# Nanobody interactions with a YitT family protein

The target is a YitT family protein from Neobacillus, possibly a single domain of it.

Target sequence: MKKTIQDCLYILLGSLIISNSSEVVLDVLTNRLSRGITVLEGRGGYTGDNKDVLYIVINKREIVRLKNLIYEVDANAYVTVHHVQEMMGTGYKVGKKHLNVG

Starting nanobody, numbered sequentially along the chain: QVQLAESGGGLVQPGGSLRLSCSASGGTSSILEMGWYRQAPGKQRELVASIYLEAQKLTNYADSVKGRFTISRDNVEKRVYLEMNNLKPEDTAVYYCNARTRRTQYWGQGTQVTVSS

Backbone model:
């Protein structure tokens, strides 16, 4: 099935990000993408080390920009991307009139 | 606890060049981004240029200075530079070094840049 360019622009992707420079990545993504980011507290299953996991939901058209920003900070970051079937709520964009700090 | 020292301002003719320097000392490990703001009399302080310290080339420039000003950093010391070329009278202002953490900002004392015939 072929989709229009408009349809592709509304596809939502979720991304989990693990980086040794997570504070810098968080700051860069918050300021450059204007997206709300959730920090999840995690622990490495092999190392036992505490780590932050960043979670962000983006439009599919933003994936290249997201990856470029992350890897400019940490070329070894782990980034997963998955389709978001449905998102309920109004607060995923930072700087939009519906978004509050979250 | 973070101290910023600027240098390099002065009087220059239109079309001239200046290089500003800013060094950070004290508890600098939490600084994410450094840069330069400017304030002309009666106007609000505005961003001129900034650079992330832990990223390779993440910079930001005001539209009015793109192509004329270049921000850079010294990897060995916590120091940033602003190379200002093709200066115009509207660039006249006090230039302040800024260092930003996640939650707060630090400011230098300011250095005057005057572009006049």
């Amino acid at each position: 099935m072929k989709k229009t360019i408009q349809d592709c622009l509304y596809i939502l992707l979720g991304s989990l990000i693990i980086s040794n420079s997570s504070e810098v990545v968080l700051d860069v993504l918050t300021n450059r993408l204007s997206r709300g980011i959730t920090v999840l507290e995690g622990r490495g299953g092999y190392t036992g080390d505490n780590k932050d996991v960043l979670y962000i939901v983006i439009n599919k058209r933003e994936i290249v920009r997201l990856k470029n920003l992350i890897y400019e900070v940490d070329a070894n970051a782990y980034v997963t991307v998955h389709h978001v079937q449905e998102m309920m709520g109004t607060g995923y964009k930072v700087g939009k009139k519906h978004l509050n700090v979250g | 606890q973070v101290q910023l020292a600027e240098s390099g301002g002065g009087l220059v003719q239109p079309g001239g060049s200046l290089r500003l320097s800013c060094s950070a000392s004290g508890g600098t490990s939490s600084i994410l981004e450094m840069g330069w703001y400017r304030q002309a009399p009666g106007k609000q302080r505005e961003l001129v240029a900034s650079i992330y310290l832990e990223a390779q080339k993440l910079t930001n420039y005001a539209d009015s200075v793109k192509g004329r000003f270049t921000i850079s950093r010294d990897n060995v010391e916590k120091r940033v530079y602003l190379e200002m070329n093709n200066l115009k009278p509207e660039d006249t202002a006090v230039y302040y070094c800024n260092a930003r953490t996640r939650r707060t900002q630090y400011w230098g004392q300011g250095t005057q840049v005057t572009v006049s015939s």

All structures and binding effects described here are predicted by computation, and none has been measured in the laboratory.

## The loops facing target V24 and D27

The first trial, L32F/Y52H/R102W, alters all three CDRs. In the starting binder, L32 rests against target E23 and D27, Y52 hydrogen-bonds to target D27 and N31 while lying against D27 and V28, and R102 touches target L26 and forms a salt bridge with D27. Predicted affinity falls sharply, and the mutations are dropped. The variant cannot be placed reliably on the target. All three original residues meet D27, so disruption around this aspartate is a plausible cause, although no single mutation can be blamed.

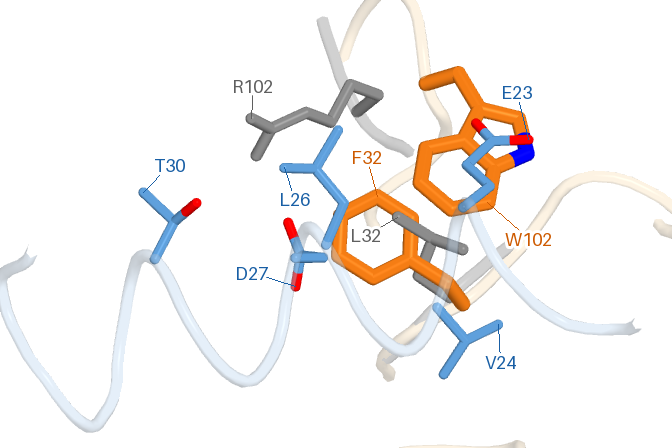
R102W and L32F, laid onto the earlier pose near target E23, L26 and D27, with old side chains gray, new ones orange and target residues blue. The close-ups each come from a single predicted structure, whose polar contacts are dashed; some don't hold up in repeat predictions, and the text doesn't count them.

Trial 2 makes E54Q in CDR2, where the glutamate only grazes target V24 and V73. The predicted binding outlook is positive, and this variant becomes the baseline, the design on which further mutations are made and judged. Q54 settles against V24, while binder L32 gains contact with V24 and binder K57 with target E72. A neutral amide is probably easier to accommodate than a carboxylate beside valines on an acidic surface.

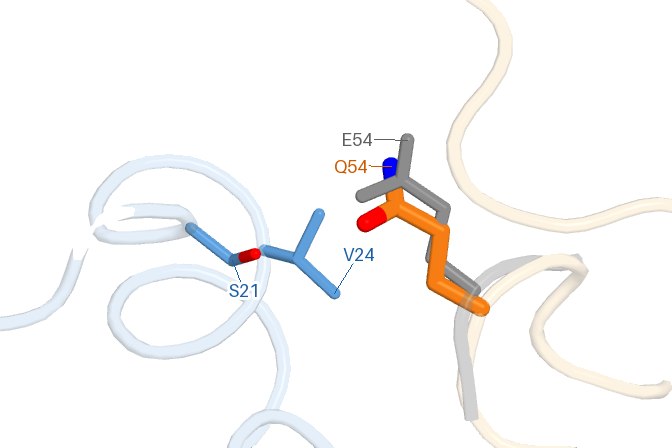
E54Q with target S21 and V24.

Trial 3, Y52F, removes the hydroxyl from the CDR2 tyrosine that hydrogen-bonds to target D27 and N31. The variant is predicted to underperform the baseline by a wide margin and is set aside. No dependable binding mode emerges. Since phenylalanine retains the ring, the result suggests that hydrophobic contact alone is insufficient here and that the hydroxyl matters.

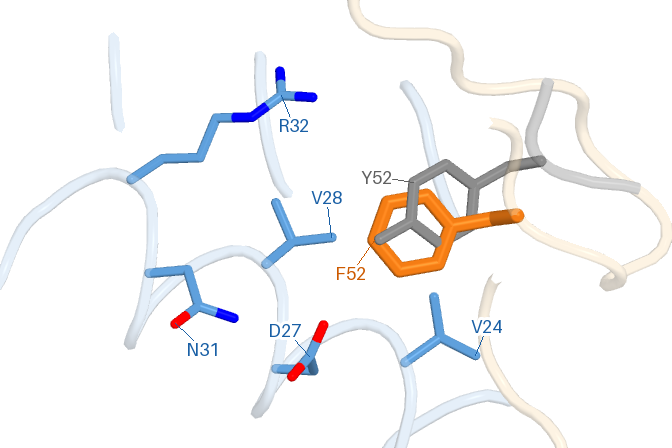
Y52F with target D27, V28 and N31.

Trial 4, Y52R, replaces the same tyrosine, whose ring lies over target D27 and V28, with a long cationic side chain. Predicted affinity is severely compromised, so Y52 stays. The position of the nanobody again becomes uncertain. Arginine could in principle pair with an aspartate, but it presumably cannot reproduce a rigid ring holding a polar group in a fixed place.

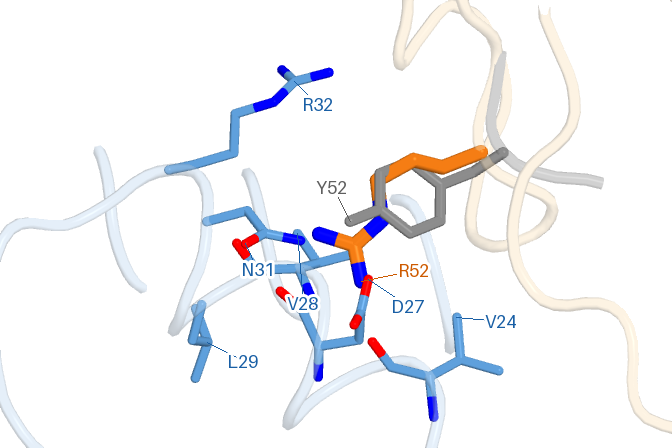
Y52R, laid onto the earlier pose, with target D27, V28 and N31.

## The V73 patch and the surroundings of D27

Trial 5, A55G, deletes the CDR2 methyl group that sits against target E72 and V73. In the prediction, this seems to hurt binding greatly, and alanine is retained. The modelled complex has no trustworthy arrangement. Glycine both gives up a small hydrophobic contact and makes the backbone more flexible, and either effect could unsettle the loop.

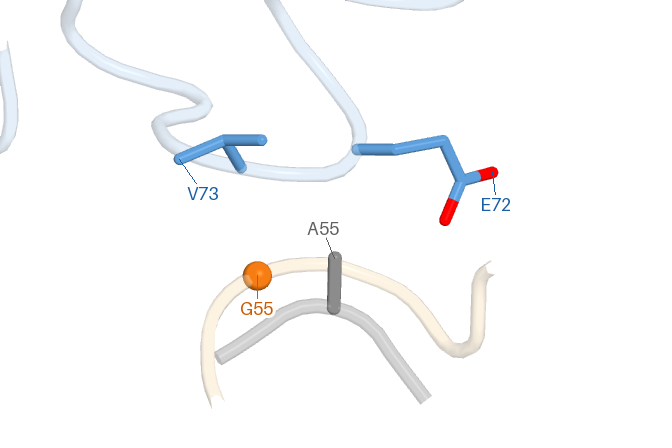
A55G, laid onto the earlier pose, with target E72 and V73.

Trial 6 introduces R100N in CDR3, at an arginine that forms a salt bridge with target D27. Computed affinity drops far below that of the baseline, which keeps R100. No convincing docking remains. Asparagine is shorter and uncharged, so it probably cannot sustain the interaction, and binder R102 does not appear to compensate.

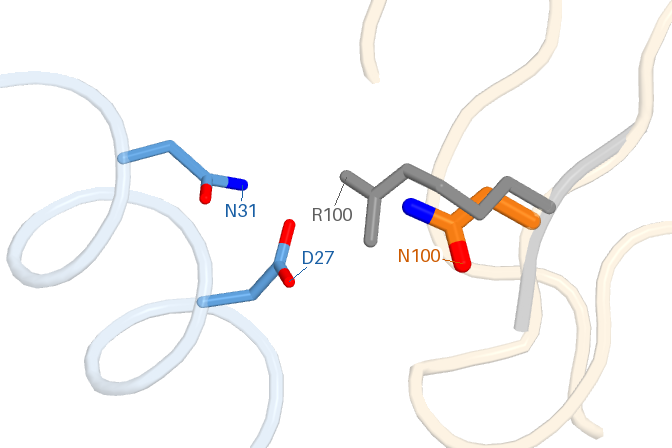
R100N with target D27 and N31.

Trial 7, L32I, exchanges one isomer for another in CDR1, where the leucine contacts target E23, V24 and D27. The outlook for predicted binding is favorable, and I32 joins Q54 in the baseline. Isoleucine keeps V24 and D27 but releases E23, while binder R102 now also leans against D27. Branching closer to the backbone may fit this space better and help seat the neighboring arginine.

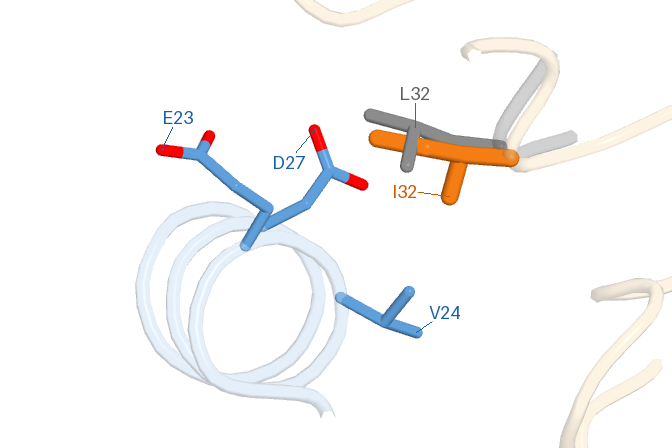
L32I with target E23, V24 and D27.

Trial 8, I32Y, puts an aromatic ring in place of the isoleucine lying on target V24 and D27. Modelled binding falls well short of the baseline, and the mutation is discarded. The variant finds no reliable orientation. Tyrosine is likely too bulky for the site, a reading consistent with the first trial, where phenylalanine occupied this position alongside other mutations.

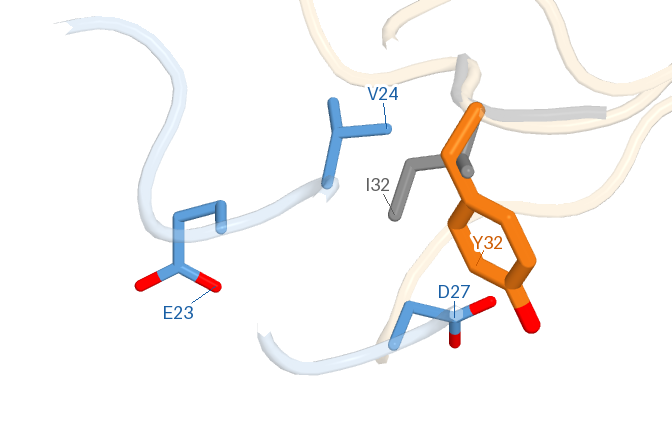
I32Y, laid onto the earlier pose, with target E23, V24 and D27.

## The E72 flank and the rim

Trial 9, L58F, enlarges the CDR2 leucine that bridges target V28, L69 and E72. Predicted affinity is heavily impaired, and L58 remains. Phenylalanine preserves these contacts and extends to target R32 and V73, but binder A55 loses touch with E72, and binder T59 loses its backbone hydrogen bond to target R32. The ring seems to make room for itself by displacing its neighbors, so a wider reach need not mean a better fit.

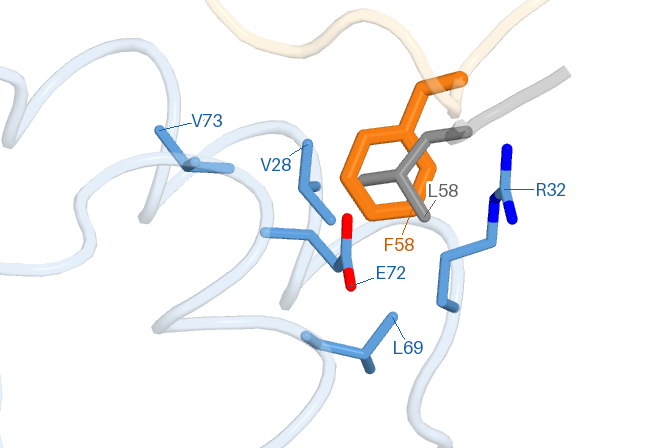
L58F with target V28, R32, L69, E72 and V73.

Trial 10 makes S30N at a CDR1 serine with no persistent contact with the target. The mutation seems not to matter for predicted binding and is not carried forward. Asparagine likewise stays clear of the target, which probably explains why one small polar residue serves as well as the other.

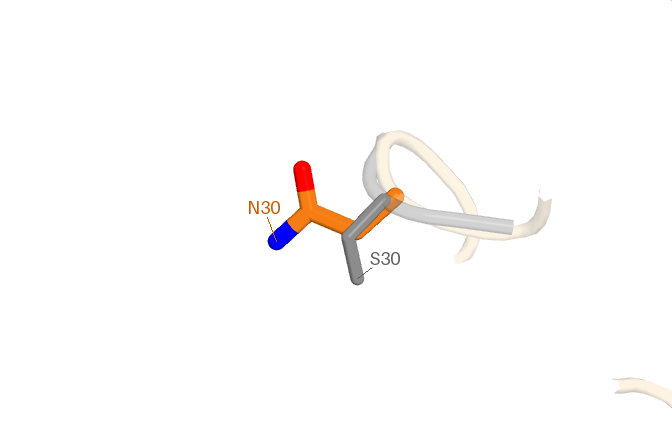
S30N, with no target residue close enough to be drawn.

Trial 11, K57R, changes the CDR2 lysine that lies alongside target E72. Predicted affinity stays about level, and the baseline is unchanged. Arginine makes the same contact without forming a salt bridge. Both residues offer a long, positively charged side chain, and in this setting they appear interchangeable.

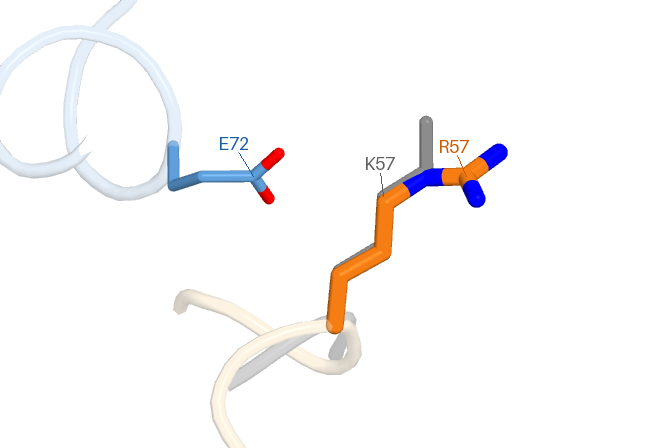
K57R with target E72.

Trial 12 combines Q56P/K57R/T101N. Of the original binder residues, K57 touches target E72, whereas Q56 in CDR2 and T101 in CDR3 have no lasting contact. The computed binding outlook is positive, and all three mutations enter the baseline. R57 now forms a salt bridge with E72, while P56 and N101 remain out of contact. Proline may stiffen the loop and orient the adjacent arginine. However, K57R alone made no clear difference and the other mutations are not tested separately, so the gain belongs to the combination.

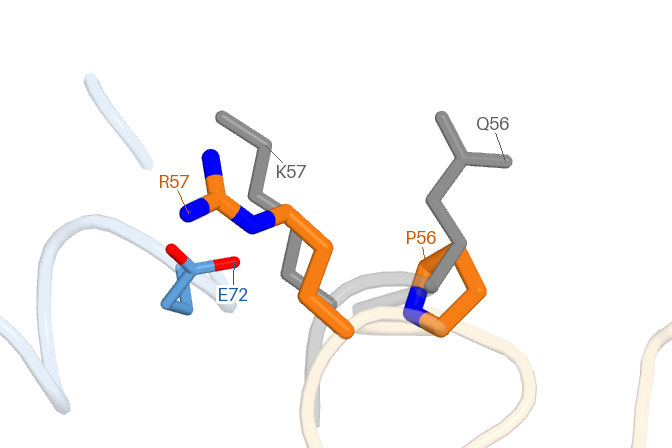
K57R and Q56P with target E72.

Trial 13, T59Q, concerns the CDR2 threonine that makes a backbone hydrogen bond with target R32. The variant's predicted binding parallels that of the baseline, which retains threonine. Q59 preserves the bond, as is reasonable for an interaction made through the main chain. Binder N60 also gains a hydrogen bond to target R32, without evident benefit.

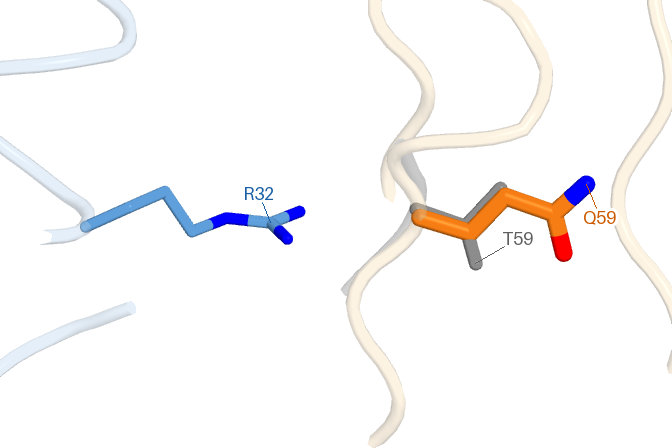
T59Q with target R32.

## Contacts across the central surface

Trial 14 makes A55M/L58I/R100S. In the baseline, A55 meets target E72 and V73, L58 nestles among target V28, L69 and E72, and R100 pairs with target D27. Predicted affinity is greatly reduced, and none of the mutations is kept. The complex cannot be modelled with confidence. Losing the arginine could suffice, given the R100N result, but crowding by methionine or the altered branching at position 58 may contribute.

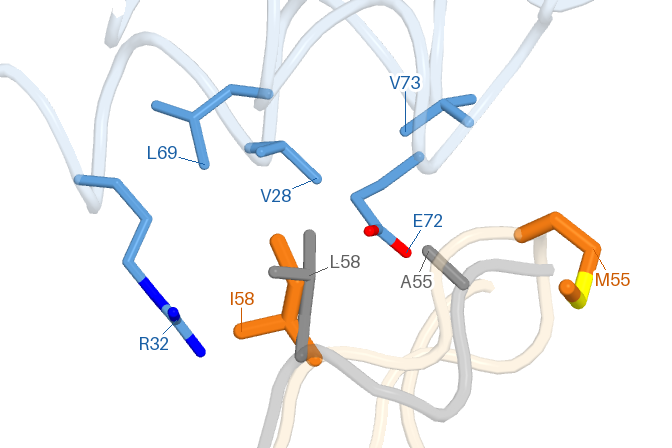
L58I and A55M, laid onto the earlier pose, with target V28, L69, E72 and V73.

Trial 15, Y52N, substitutes a short amide for the tyrosine that bonds to target D27 and N31 and covers V28. According to the prediction, this seems to hurt binding, and tyrosine is retained. N52 only brushes target V24 and V28, and a new hydrogen bond from binder N60 to target R32 does not make up the loss. Asparagine is probably too short to reach the tyrosine's polar partners. The contacts do not explain why it costs less than phenylalanine or arginine did.

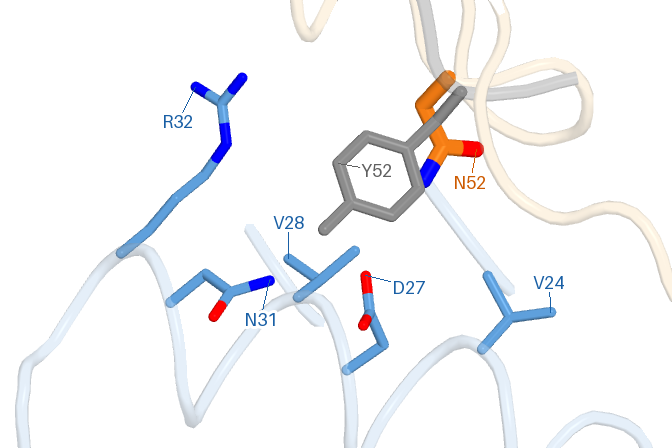
Y52N with target V24, D27, V28 and N31.

Trial 16, I32L, restores the starting leucine where isoleucine rests on target V24 and D27. Predicted affinity falls, so I32 stays. Leucine touches the same target residues, and the contacts alone therefore cannot account for the difference. Together with trial 7, the reversal suggests a preference for the shape of isoleucine that holds in both sequence backgrounds.

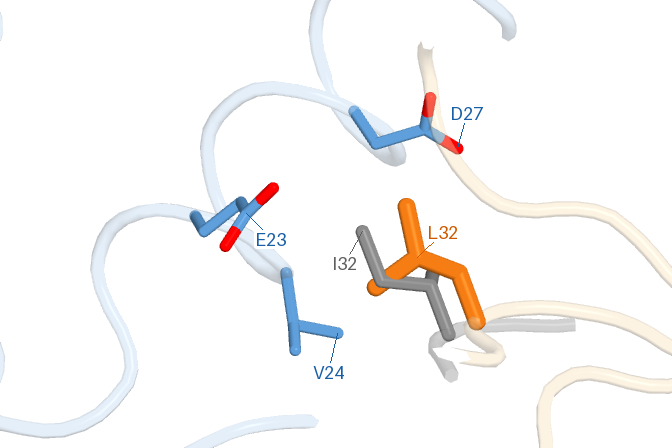
I32L with target E23, V24 and D27.

Trial 17 combines Y52N/L58D/R102Y. Binder Y52 hydrogen-bonds to target D27 and N31, L58 contacts target V28, L69 and E72, and R102 lies along target L26 and D27, forming a salt bridge with the latter. The predicted binding outlook is strongly negative, and the baseline stands. No credible placement is found. The loss exceeds that of Y52N alone, plausibly because aspartate brings negative charge to a largely hydrophobic patch beside E72, while tyrosine cannot replace the charge of R102. Their separate effects are unresolved.

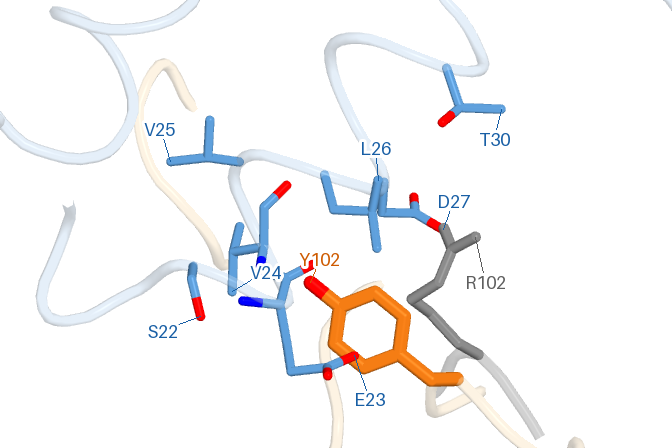
R102Y, laid onto the earlier pose, with target L26, D27 and T30.

Trial 18, Q54M/A55M/L58K, is confined to CDR2. In the current baseline, Q54 hydrogen-bonds to target S21 and to the backbone of target V73, A55 abuts E72 and V73, and L58 sits against V28, L69 and E72. The variant is predicted to bind far less well than the baseline and is not adopted. Its binding geometry is left undetermined. Methionine lacks the amide of Q54 and may overfill the space at 55, while lysine introduces charge beside hydrophobic residues. Any of these could be responsible.

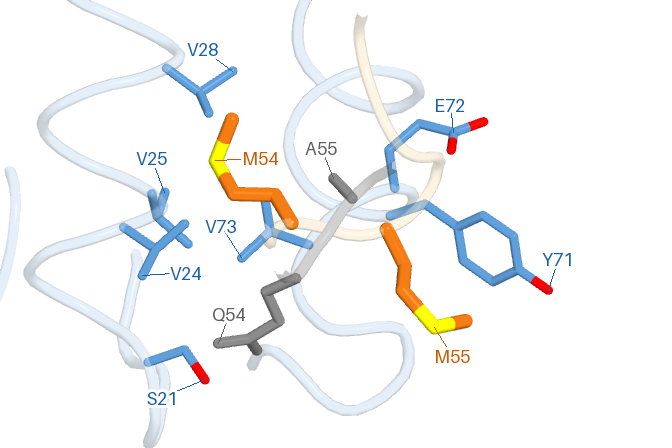
Q54M and A55M, laid onto the earlier pose, with target S21, V24, E72 and V73.

## Requirements of the target surface

The best design overall comes from trial 12 and carries L32I/E54Q/Q56P/K57R/T101N. It is predicted to bind far better than the starting nanobody, through a confidently modelled interface.

Final sequence: QVQLAESGGGLVQPGGSLRLSCSASGGTSSIIEMGWYRQAPGKQRELVASIYLQAPRLTNYADSVKGRFTISRDNVEKRVYLEMNNLKPEDTAVYYCNARNRRTQYWGQGTQVTVSS

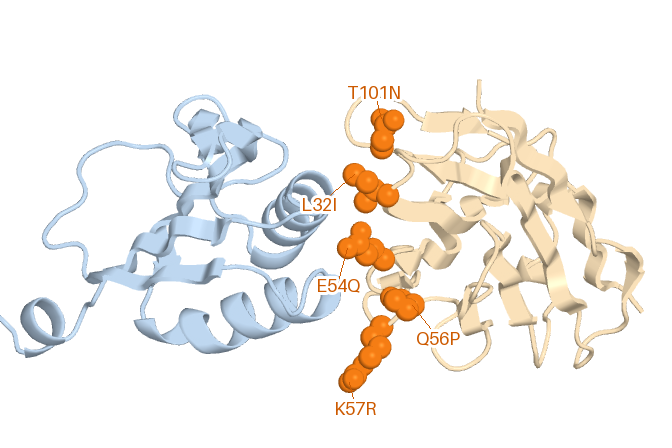
The final complex, with the target pale blue, the binder pale orange and side chains that differ from the start as orange spheres.

The predictions favor a binder organized around target D27. Binder position 52 calls for tyrosine, whose ring covers D27 and V28 and whose hydroxyl can bond to D27 and N31. Position 100 favors arginine, and R102 supplies a further salt bridge to D27, although it is only ever replaced together with other residues. At position 32, isoleucine suits target V24 and D27 better than leucine.

Toward target L69, E72 and V73, the predictions favor a close fit of modest side chains: alanine at binder position 55 and leucine at 58. Position 54 prefers neutral glutamine to glutamate, and its amide can reach target S21 and the V73 backbone. Position 57 accepts lysine or arginine beside E72, with the salt bridge appearing when arginine is accompanied by P56 and N101. Positions 30 and 59 tolerate the polar substitutions tried.

The changes to avoid, on these predictions, are replacing Y52, removing positive charge near target D27, putting glycine at 55, and placing aromatic bulk at binder positions 32 or 58.